# An antibody Fv against a PARP-type domain from Eubacteriales

The starting design is an antibody Fv that sits along a helix and neighbouring loop of a PARP-type domain-containing protein from Eubacteriales. Every structure and every judgement about binding here is computed, not measured.

Target sequence, possibly a single domain: MQDCRKCGLAVSDAAEPQQIRCYASGRLIPPADQLHRWQCLYYMEPVVEDGNVLTAEQLYLIKQAELDAQK

Starting Fv: VH: EVKLVESGGGLVQPGGSLKLSCAASGITFSKRWMSWVRQTPEKRLEWVAYISDDGSSTYYPDTVKGRFTISRDNAKNSLYLQMSSLRSEDTAMYYCARVYYITSVIIGMSVWGAGTTVTVSS VL: DIQMTQSPSSLSASLGGKVTITCKASQDVSYQFAWYQHKPGKGPRLLIQYLLGSSPDIPSRFTGSGSGRDYSFSISNLEPEDIAIYYCLQTRSGATFGGGTQLEIK

Backbone model:
């Protein structure tokens, strides 16, 4: 089980904090789909480096570099 | 504050050996990949070695492979470079650097020491 | 092996001016790419890393652009402290530095 609420690529709007947008897909993820059994290729735990939480954009670019290296 | 201090440089004859050290402070050393990089007299920067955080993986360019060995002692917060079969082209300023490594991606070298000089000359 | 072609090898510019340095990689490096400043007696200083951006203590007059194989780096509002050698770096495969660019200020 993966939980989009715990993914480092999850982005929420301050105006609608219950709404989660996936930075990788750009899609709003309904609450019913946030906890799921399928394995998301882009799922990442948040990363903290030198006391700084990496942004969804930074993690996306890092994940893209990782996936490109596997080609 | 992260601080890296290299030592062990000096004059060596061709074919000789030398061991460099790098003392680290201000980081969780055992959680960081590390690197050696050198600057030649012609002012070129050349990567020399990577070592993983637990020391289980090491990587070298062909120019030094088989002659140089990177190692670490996490209990002493220390990084080492054992150099053997030294040649005149190994003359350089040697730097250690902290490597950002995230989810199998080498991001780059973030913090460097001030270097130690190695001169290989007859 | 990934080769890095950095241009130009040297620059001379006036205070307050702008310079641009380029690097071309022989292969796509997927933003595993950085720019460094190196001054005598010190270790190289990371200016820009394309996956993480610049640290807060790096002046905003240092900027980078590019993707894939082609990367550029600019310094605007040149100051005397900018006299240094500048290097690009790829870390996609091992590590390869560009040949360096010596910046002089008239």
């Amino acid at each position: 089980m993966q939980d989009c609420r715990k993914c480092g690529l999850a982005v929420s709007d301050a105006a609608e904090p219950q709404q989660i947008r996936c930075y990788a897909s750009g899609r709003l993820i309904p609450p019913a789909d946030q906890l799921h059994r399928w394995q998301c290729l882009y799922y990442m735990e948040p990363v903290v480096e030198d006391g700084n939480v990496l942004t969804a954009e930074q993690l996306y670019l890092i994940k893209q570099a990782e996936l490109d290296a596997q080609k | 504050e992260v601080k890296l201090v290299e030592s062990g440089g000096g004059l060596v004859q061709p074919g000789g050996s030398l061991k460099l050290s790098c003392a680290a402070s201000g980081i969780t050393f055992s959680k960081r990949w590390m690197s050696w990089v050198r600057q030649t007299p012609e002012k070129r920067l050349e990567w020399v070695a990577y070592i993983s955080d637990d020391g289980s993986s090491t990587y070298y360019p062909d120019t030094v492979k088989g002659r140089f060995t990177i190692s670490r002692d996490n209990a002493k917060n220390s990084l080492y470079l054992q150099m053997s079969s030294l040649r005149s082209e190994d003359t350089a300023m040697y730097y250690c650097a902290r490597v950002y490594y995230i989810t199998s991606v080498i991001i780059g070298m973030s913090v460097w020491g001030a270097g130690t000089t190695v001169t290989v000359s007859s | 092996d990934i080769q890095m072609t950095q241009s130009p090898s040297s620059l001379s510019a006036s205070l307050g001016g702008k310079v641009t340095i380029t690097c071309k990689a022989s292969q796509d490096v997927s933003y595993q790419f950085a720019w460094y400043q190196h001054k005598p007696g010190k270790g190289p200083r990371l200016l820009i890393q394309y996956l993480l951006g610049s640290s807060p203590d790096i002046p905003s007059r240092f900027t980078g652009s590019g993707s894939g194989r082609d990367y550029s780096f600019s310094i605007s509002n040149l100051e005397p402290e900018d006299i240094a050698i500048y290097y690009c770096l790829q870390t996609r495969s091992g590590a390869t530095f560009g040949g360096g660019t010596q910046l002089e200020i008239k």

Numbering is sequential along each chain. Binder residues are marked heavy or light, and the rest are the target's.

On the target loop, heavy Arg32 forms salt bridges with Glu49 and Asp50, and heavy Arg98 with Asp50. CDR-H3 covers Val47, Ile62 and Ala65 and hydrogen-bonds to Glu66. The light chain runs from Leu54 along the helix, from Gln58 to Ala69.

## Heavy I102H

For the heavy I102H variant, we'd expect weaker binding than for the starting design, our first running best. Heavy Ile102 rests against Val47 and Ile62, whereas the histidine variant cannot be placed confidently. A polar ring probably suits this greasy patch poorly.

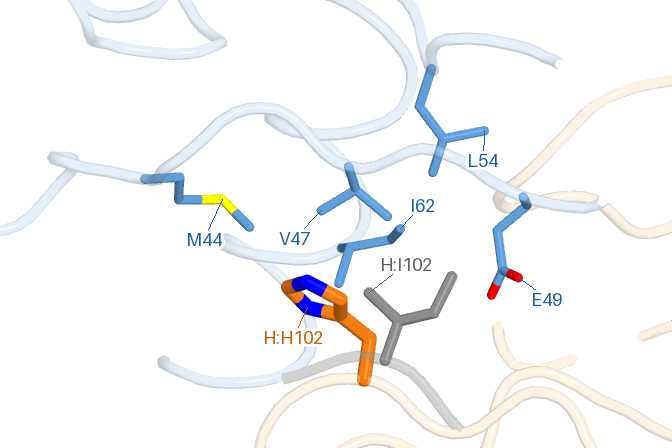
Heavy I102H near target Val47 and Ile62, with the old side chain gray, the new one orange and target residues blue. Dashes in these pictures mark polar contacts in a single prediction; the text counts only contacts that most of the models share.

## Heavy I107L and light L51G

The predicted affinity with heavy I107L and light L51G trails the running best's. Both original residues touch Ile62, light Leu51 also covers Leu61, and the variant has no reliable pose. Glycine would strip away that cover, though the heavy swap may also contribute.

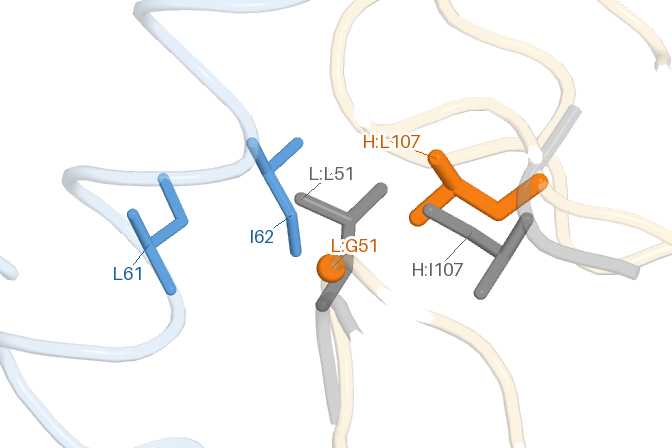
Light L51G and heavy I107L beside target Leu61 and Ile62.

## Light R92N

The light R92N variant is predicted to perform worse than the running best. Light Arg92 hydrogen-bonds to the backbone of Ala65 and Asp68 and lies against Ala69. Asparagine, which gives no dependable pose, likely lacks the reach and charge this acidic end of the helix favors.

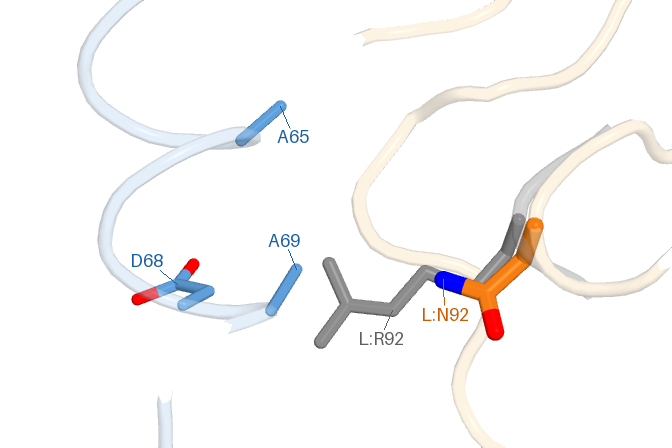
Light R92N near target Ala65, Asp68 and Ala69.

## Heavy T103V and light L52P

With heavy T103V and light L52P, we'd expect weaker binding than the running best's. Valine lacks the hydroxyl that heavy Thr103 offers Glu66. Light Leu52 touches Leu54 and bonds through its backbone to Gln58, an arrangement proline could distort. With the pose uncertain, either swap may be responsible.

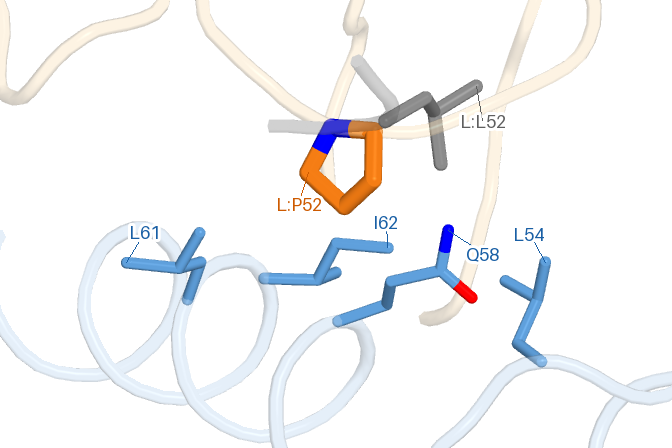
Light L52P near target Leu54 and Gln58.

## Light S30R and light R92N

Light S30R with light R92N gives a predicted affinity below the running best's. Light Ser30 touches Ala65 and hydrogen-bonds to Asp68, and the variant finds no convincing placement. The new arginine apparently cannot compensate for light R92N, which already loses ground alone.

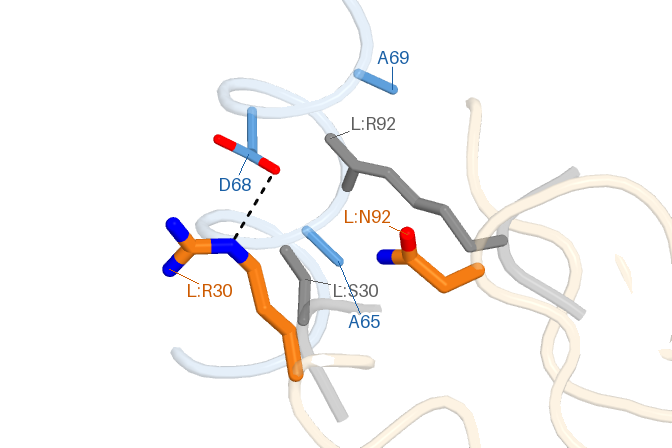
Light S30R and light R92N near target Ala65, Asp68 and Ala69.

## Heavy I102V

In the predictions, heavy I102V performs about on par with the running best, which stays unchanged. Valine keeps the contacts with Val47 and Ile62, so a smaller branched hydrocarbon seems adequate. Elsewhere, heavy Tyr100 loses its bond to Asp50, light Tyr31 leaves Leu61, and light Leu52 slips off Leu54.

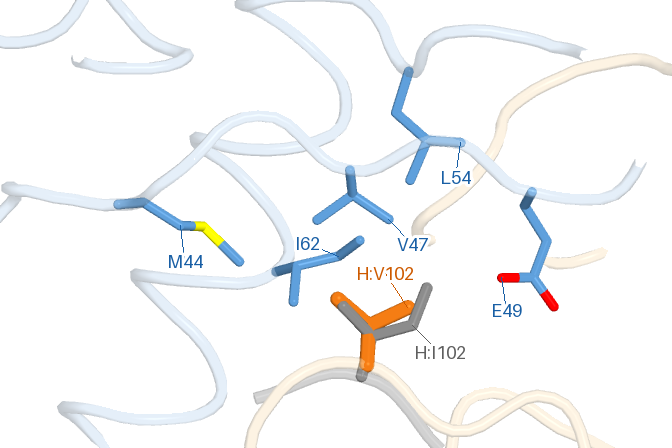
Heavy I102V beside target Val47 and Ile62.

## Heavy T103R and light L51N

For heavy T103R with light L51N, we'd expect binding weaker than the running best's. The swaps replace the threonine bonded to Glu66 and the leucine over Leu61 and Ile62, and no trustworthy pose emerges. Arginine may be too bulky, or asparagine too short to cover that pair.

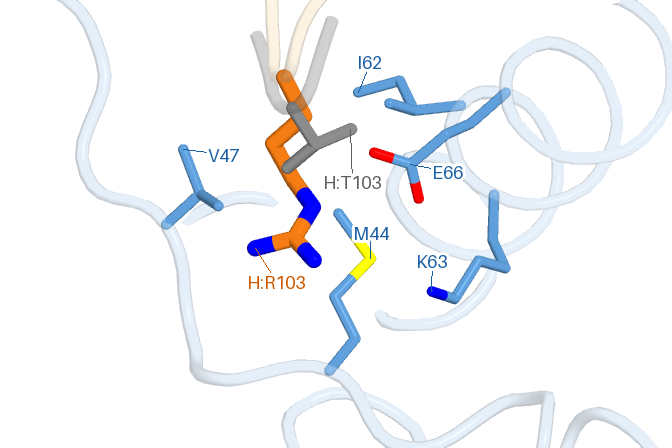
Heavy T103R near target Met44, Lys63 and Glu66.

## Light L51Q

The predicted affinity with light L51Q exceeds the running best's, and the swap is carried forward. Glutamine lies against Leu61 and Ile62 just as leucine does, presumably using its methylenes. These contacts don't explain the gain.

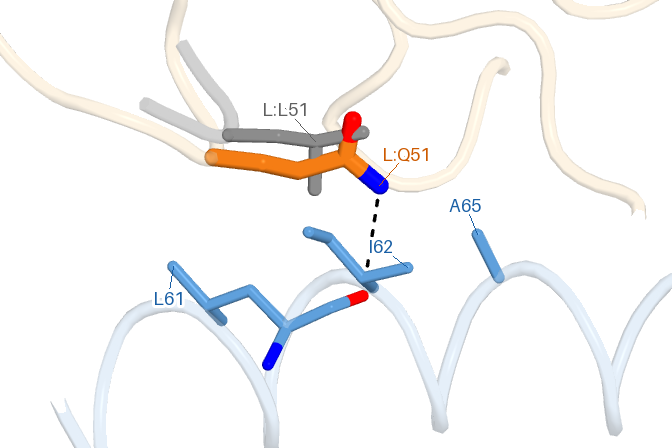
Light L51Q beside target Leu61, Ile62 and Ala65.

## Heavy T103G and heavy V105M

Heavy T103G with heavy V105M is predicted to perform far worse than the running best. There, heavy Thr103 now rests on Met44, while heavy Val105 nestles among Ile62, Ala65 and Glu66. The variant's placement is unresolved: glycine may loosen the loop, or methionine may crowd the helix.

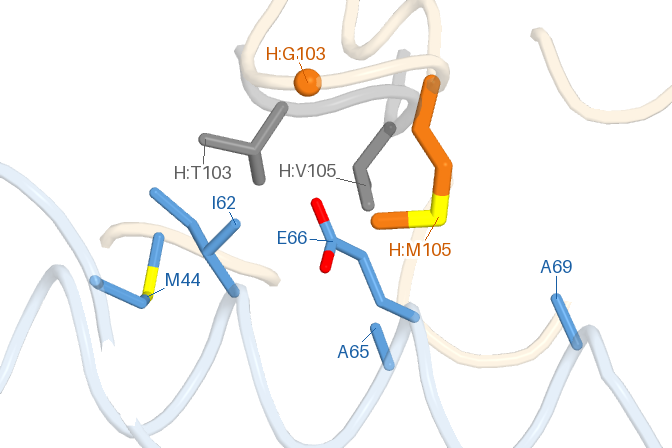
Heavy V105M and heavy T103G near target Met44, Ile62, Ala65 and Glu66.

## Light S30N and light Q32R

With light S30N and light Q32R, we'd expect much weaker binding than the running best's. Both original residues touch Ala65, and light Ser30 also bonds to Asp68. The variant has no reliable pose. Arginine may not fit so close to the helix, but its effect isn't isolated.

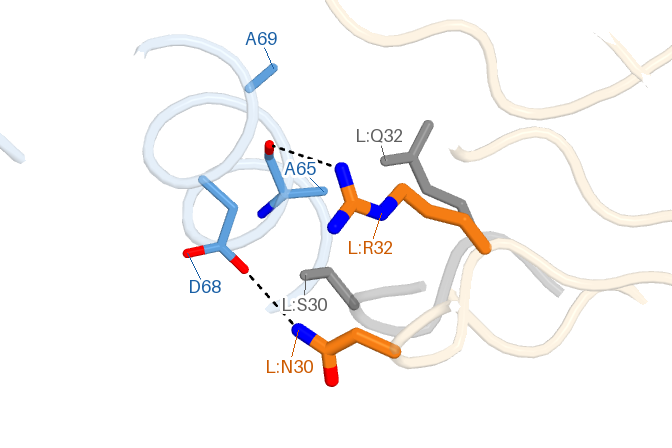
Light Q32R and light S30N near target Ala65 and Asp68.

## Heavy I102W and heavy V105M

The predicted affinity with heavy I102W and heavy V105M falls far below the running best's. Both swaps enlarge compact side chains touching Ile62, and the Fv no longer docks with confidence. Overcrowding is a plausible reading.

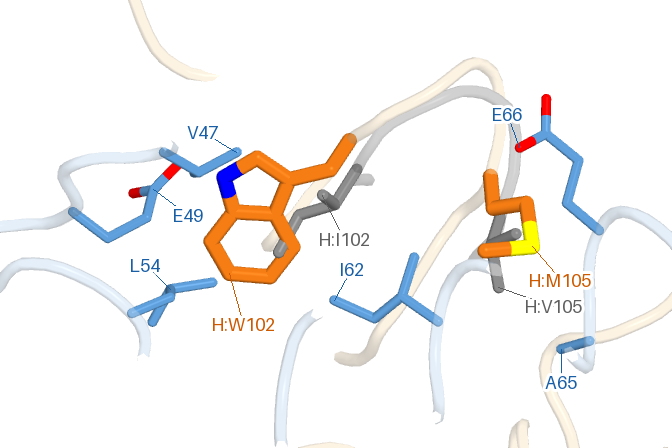
Heavy I102W and heavy V105M around target Val47, Ile62 and Ala65.

## Heavy Y100T and light S30M

Heavy Y100T with light S30M is predicted to outperform the running best, and both swaps are kept. Heavy Tyr100 leans on Glu49 and hydrogen-bonds to Asp50, whereas threonine both touches and bonds to Glu49. Light Met30 gives up serine's hydrogen bond but spreads across Gln64, Ala65 and Asp68. Light Arg92 also trades its bond to the Asp68 backbone for a salt bridge with that residue. Any of these changes could help.

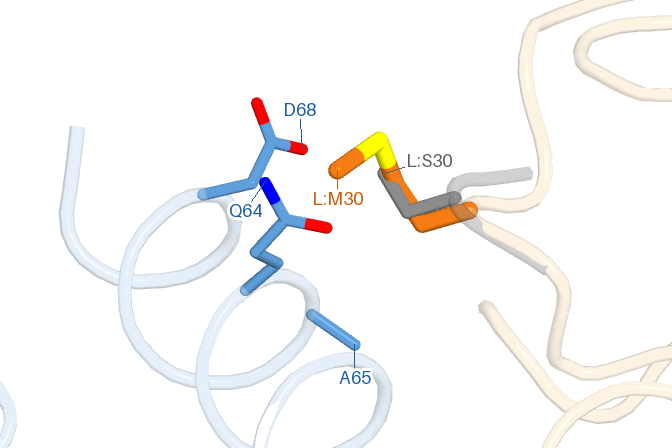
Light S30M against target Gln64, Ala65 and Asp68.

## Heavy I102T

For heavy I102T, we'd expect far weaker binding than the running best's. The contacts with Val47 and Ile62 give way to an uncertain pose. Threonine is shaped much like the tolerated valine, which points to its polar hydroxyl as the problem.

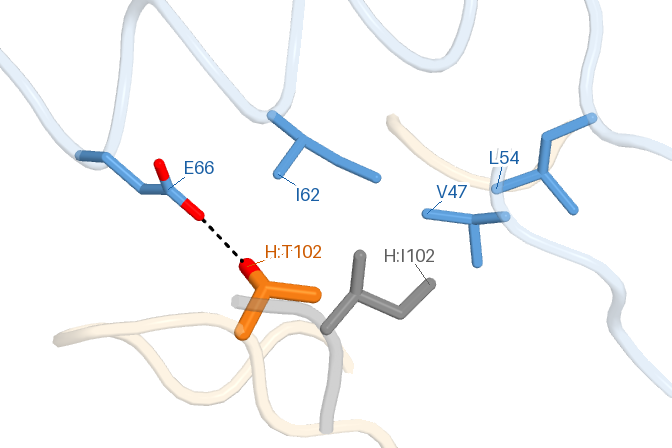
Heavy I102T near target Val47 and Ile62.

## Light Q51L

The predicted affinity with light Q51L roughly equals the running best's, so glutamine stays. Leucine covers the same Leu61 and Ile62, while heavy Ser104 settles against Glu66 and light Gln32 leaves Ala65. Glutamine's earlier advantage may depend on the surrounding residues.

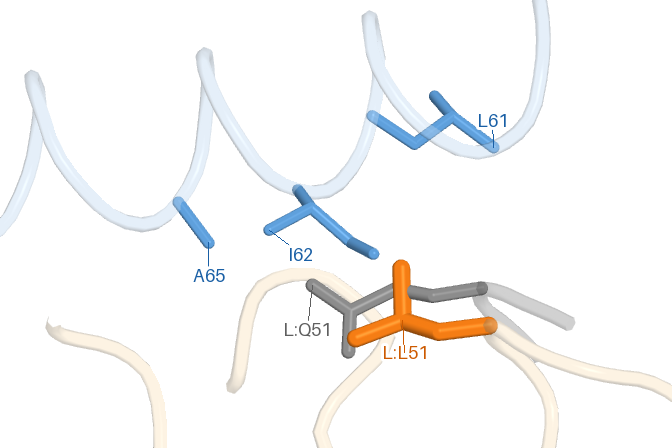
Light Q51L beside target Leu61, Ile62 and Ala65.

## Heavy T100A and heavy T103M

Heavy T100A with heavy T103M is predicted to do worse than the running best. Alanine loses the hydrogen bond to Glu49 and only grazes it. Methionine keeps Met44 and adds Ile62 and Lys63. The extra packing may not repay the lost bond, or may itself be awkward.

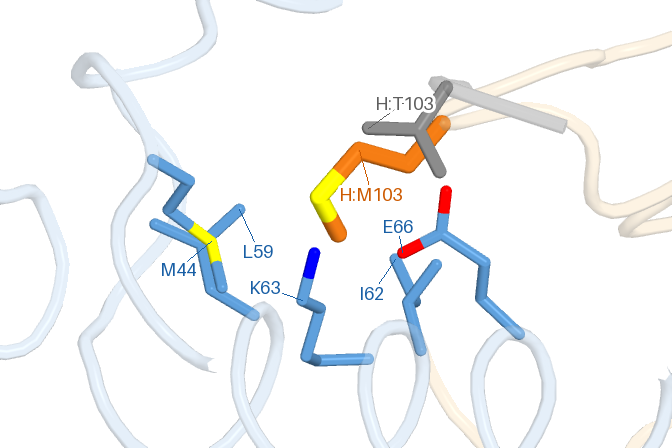
Heavy T103M near target Met44, Ile62 and Lys63.

## Heavy T100R

With heavy T100R, we'd expect much weaker binding than the running best's. Arginine looks a natural partner for Glu49, yet threonine's hydrogen bond gives way to no credible pose. Size alone is an unlikely cause, since tyrosine fits. Perhaps another positive charge is unwelcome where heavy Arg32 and heavy Arg98 already engage the acidic loop.

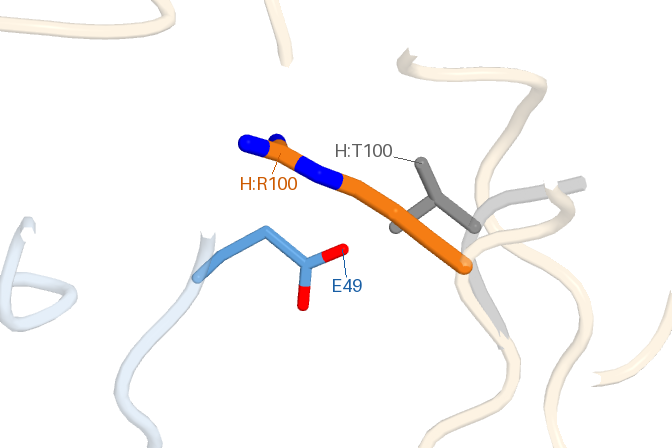
Heavy T100R near target Glu49.

## Heavy V105T and light R92T

The predicted affinity with heavy V105T and light R92T trails the running best's by a wide margin. Heavy Thr105 only brushes Ile62, Ala65 and Glu66. Light Thr92 makes no lasting contact, forfeiting the Asp68 salt bridge and the packing against Ala69. New hydrogen bonds, from heavy Thr103 to Glu66 and light Gln51 to the Leu61 backbone, apparently cannot compensate.

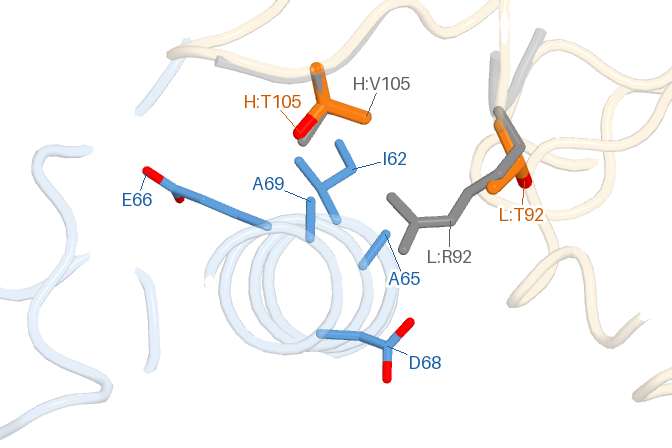
Heavy V105T and light R92T along target Ile62, Ala65, Glu66, Asp68 and Ala69.

## Heavy S104N and light Y31K

Heavy S104N with light Y31K is predicted to perform better than the running best, and both are carried forward. Asparagine keeps serine's hydrogen bond to Glu66, and lysine replaces tyrosine against Leu61. The partners are unchanged, so contacts leave the gain unexplained, though added positive charge may suit this acidic surface.

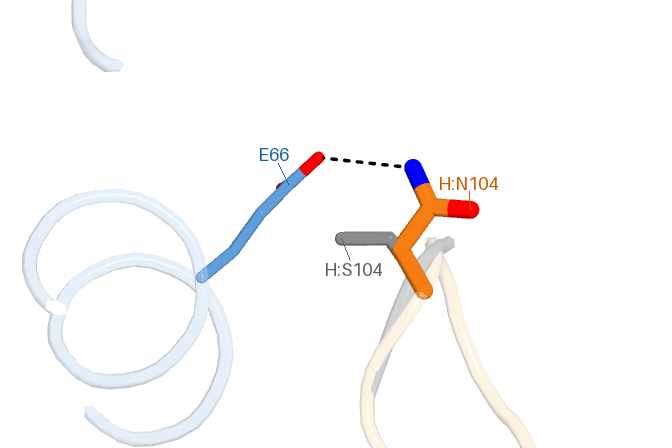
Heavy S104N beside target Glu66.

## The resulting design

The best design overall carries heavy Y100T and S104N with light S30M, Y31K and L51Q. It is predicted to bind far better than the start, with moderate confidence in the modelled interface.

Final Fv: VH: EVKLVESGGGLVQPGGSLKLSCAASGITFSKRWMSWVRQTPEKRLEWVAYISDDGSSTYYPDTVKGRFTISRDNAKNSLYLQMSSLRSEDTAMYYCARVTYITNVIIGMSVWGAGTTVTVSS VL: DIQMTQSPSSLSASLGGKVTITCKASQDVMKQFAWYQHKPGKGPRLLIQYQLGSSPDIPSRFTGSGSGRDYSFSISNLEPEDIAIYYCLQTRSGATFGGGTQLEIK

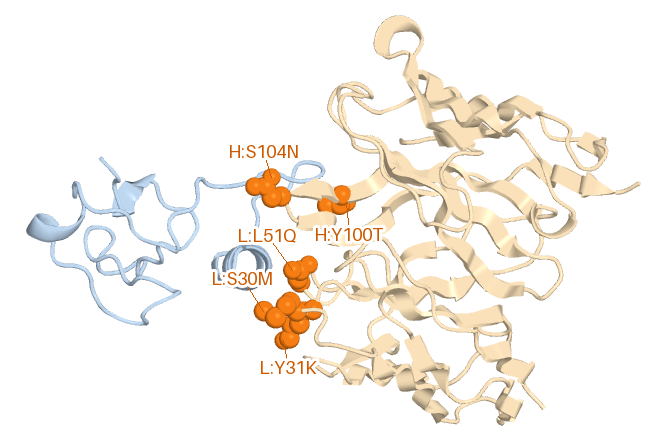
The final complex, with the target pale blue, the binder pale orange and side chains that differ from the start as orange spheres.

## What this target wants

The predictions favor a compact hydrophobic centre with polar anchors on either side. Around Val47, Ile62 and Ala65, that means isoleucine or valine at heavy 102, with heavy Val105 and heavy Ile107 alongside. Glutamine or leucine at light 51 covers Leu61 and Ile62, and light Leu52 holds Leu54 and Gln58.

The acidic loop takes heavy Arg32 and heavy Arg98, which were never varied, while light Arg92 anchors Asp68 on the helix. The favored pairs of swaps supply a small hydrogen-bonding residue at heavy 100 for Glu49, an amide at heavy 104 for Glu66, and long side chains at light 30 and 31, though none is isolated as the cause.

The predictions argue against polar residues at heavy 102, shortening light Arg92, and arginine at heavy 100. More tentatively, since the evidence comes from paired swaps, they disfavor extra bulk in the centre, replacing heavy Thr103 or light Gln32, short residues at light 51 and proline at light 52.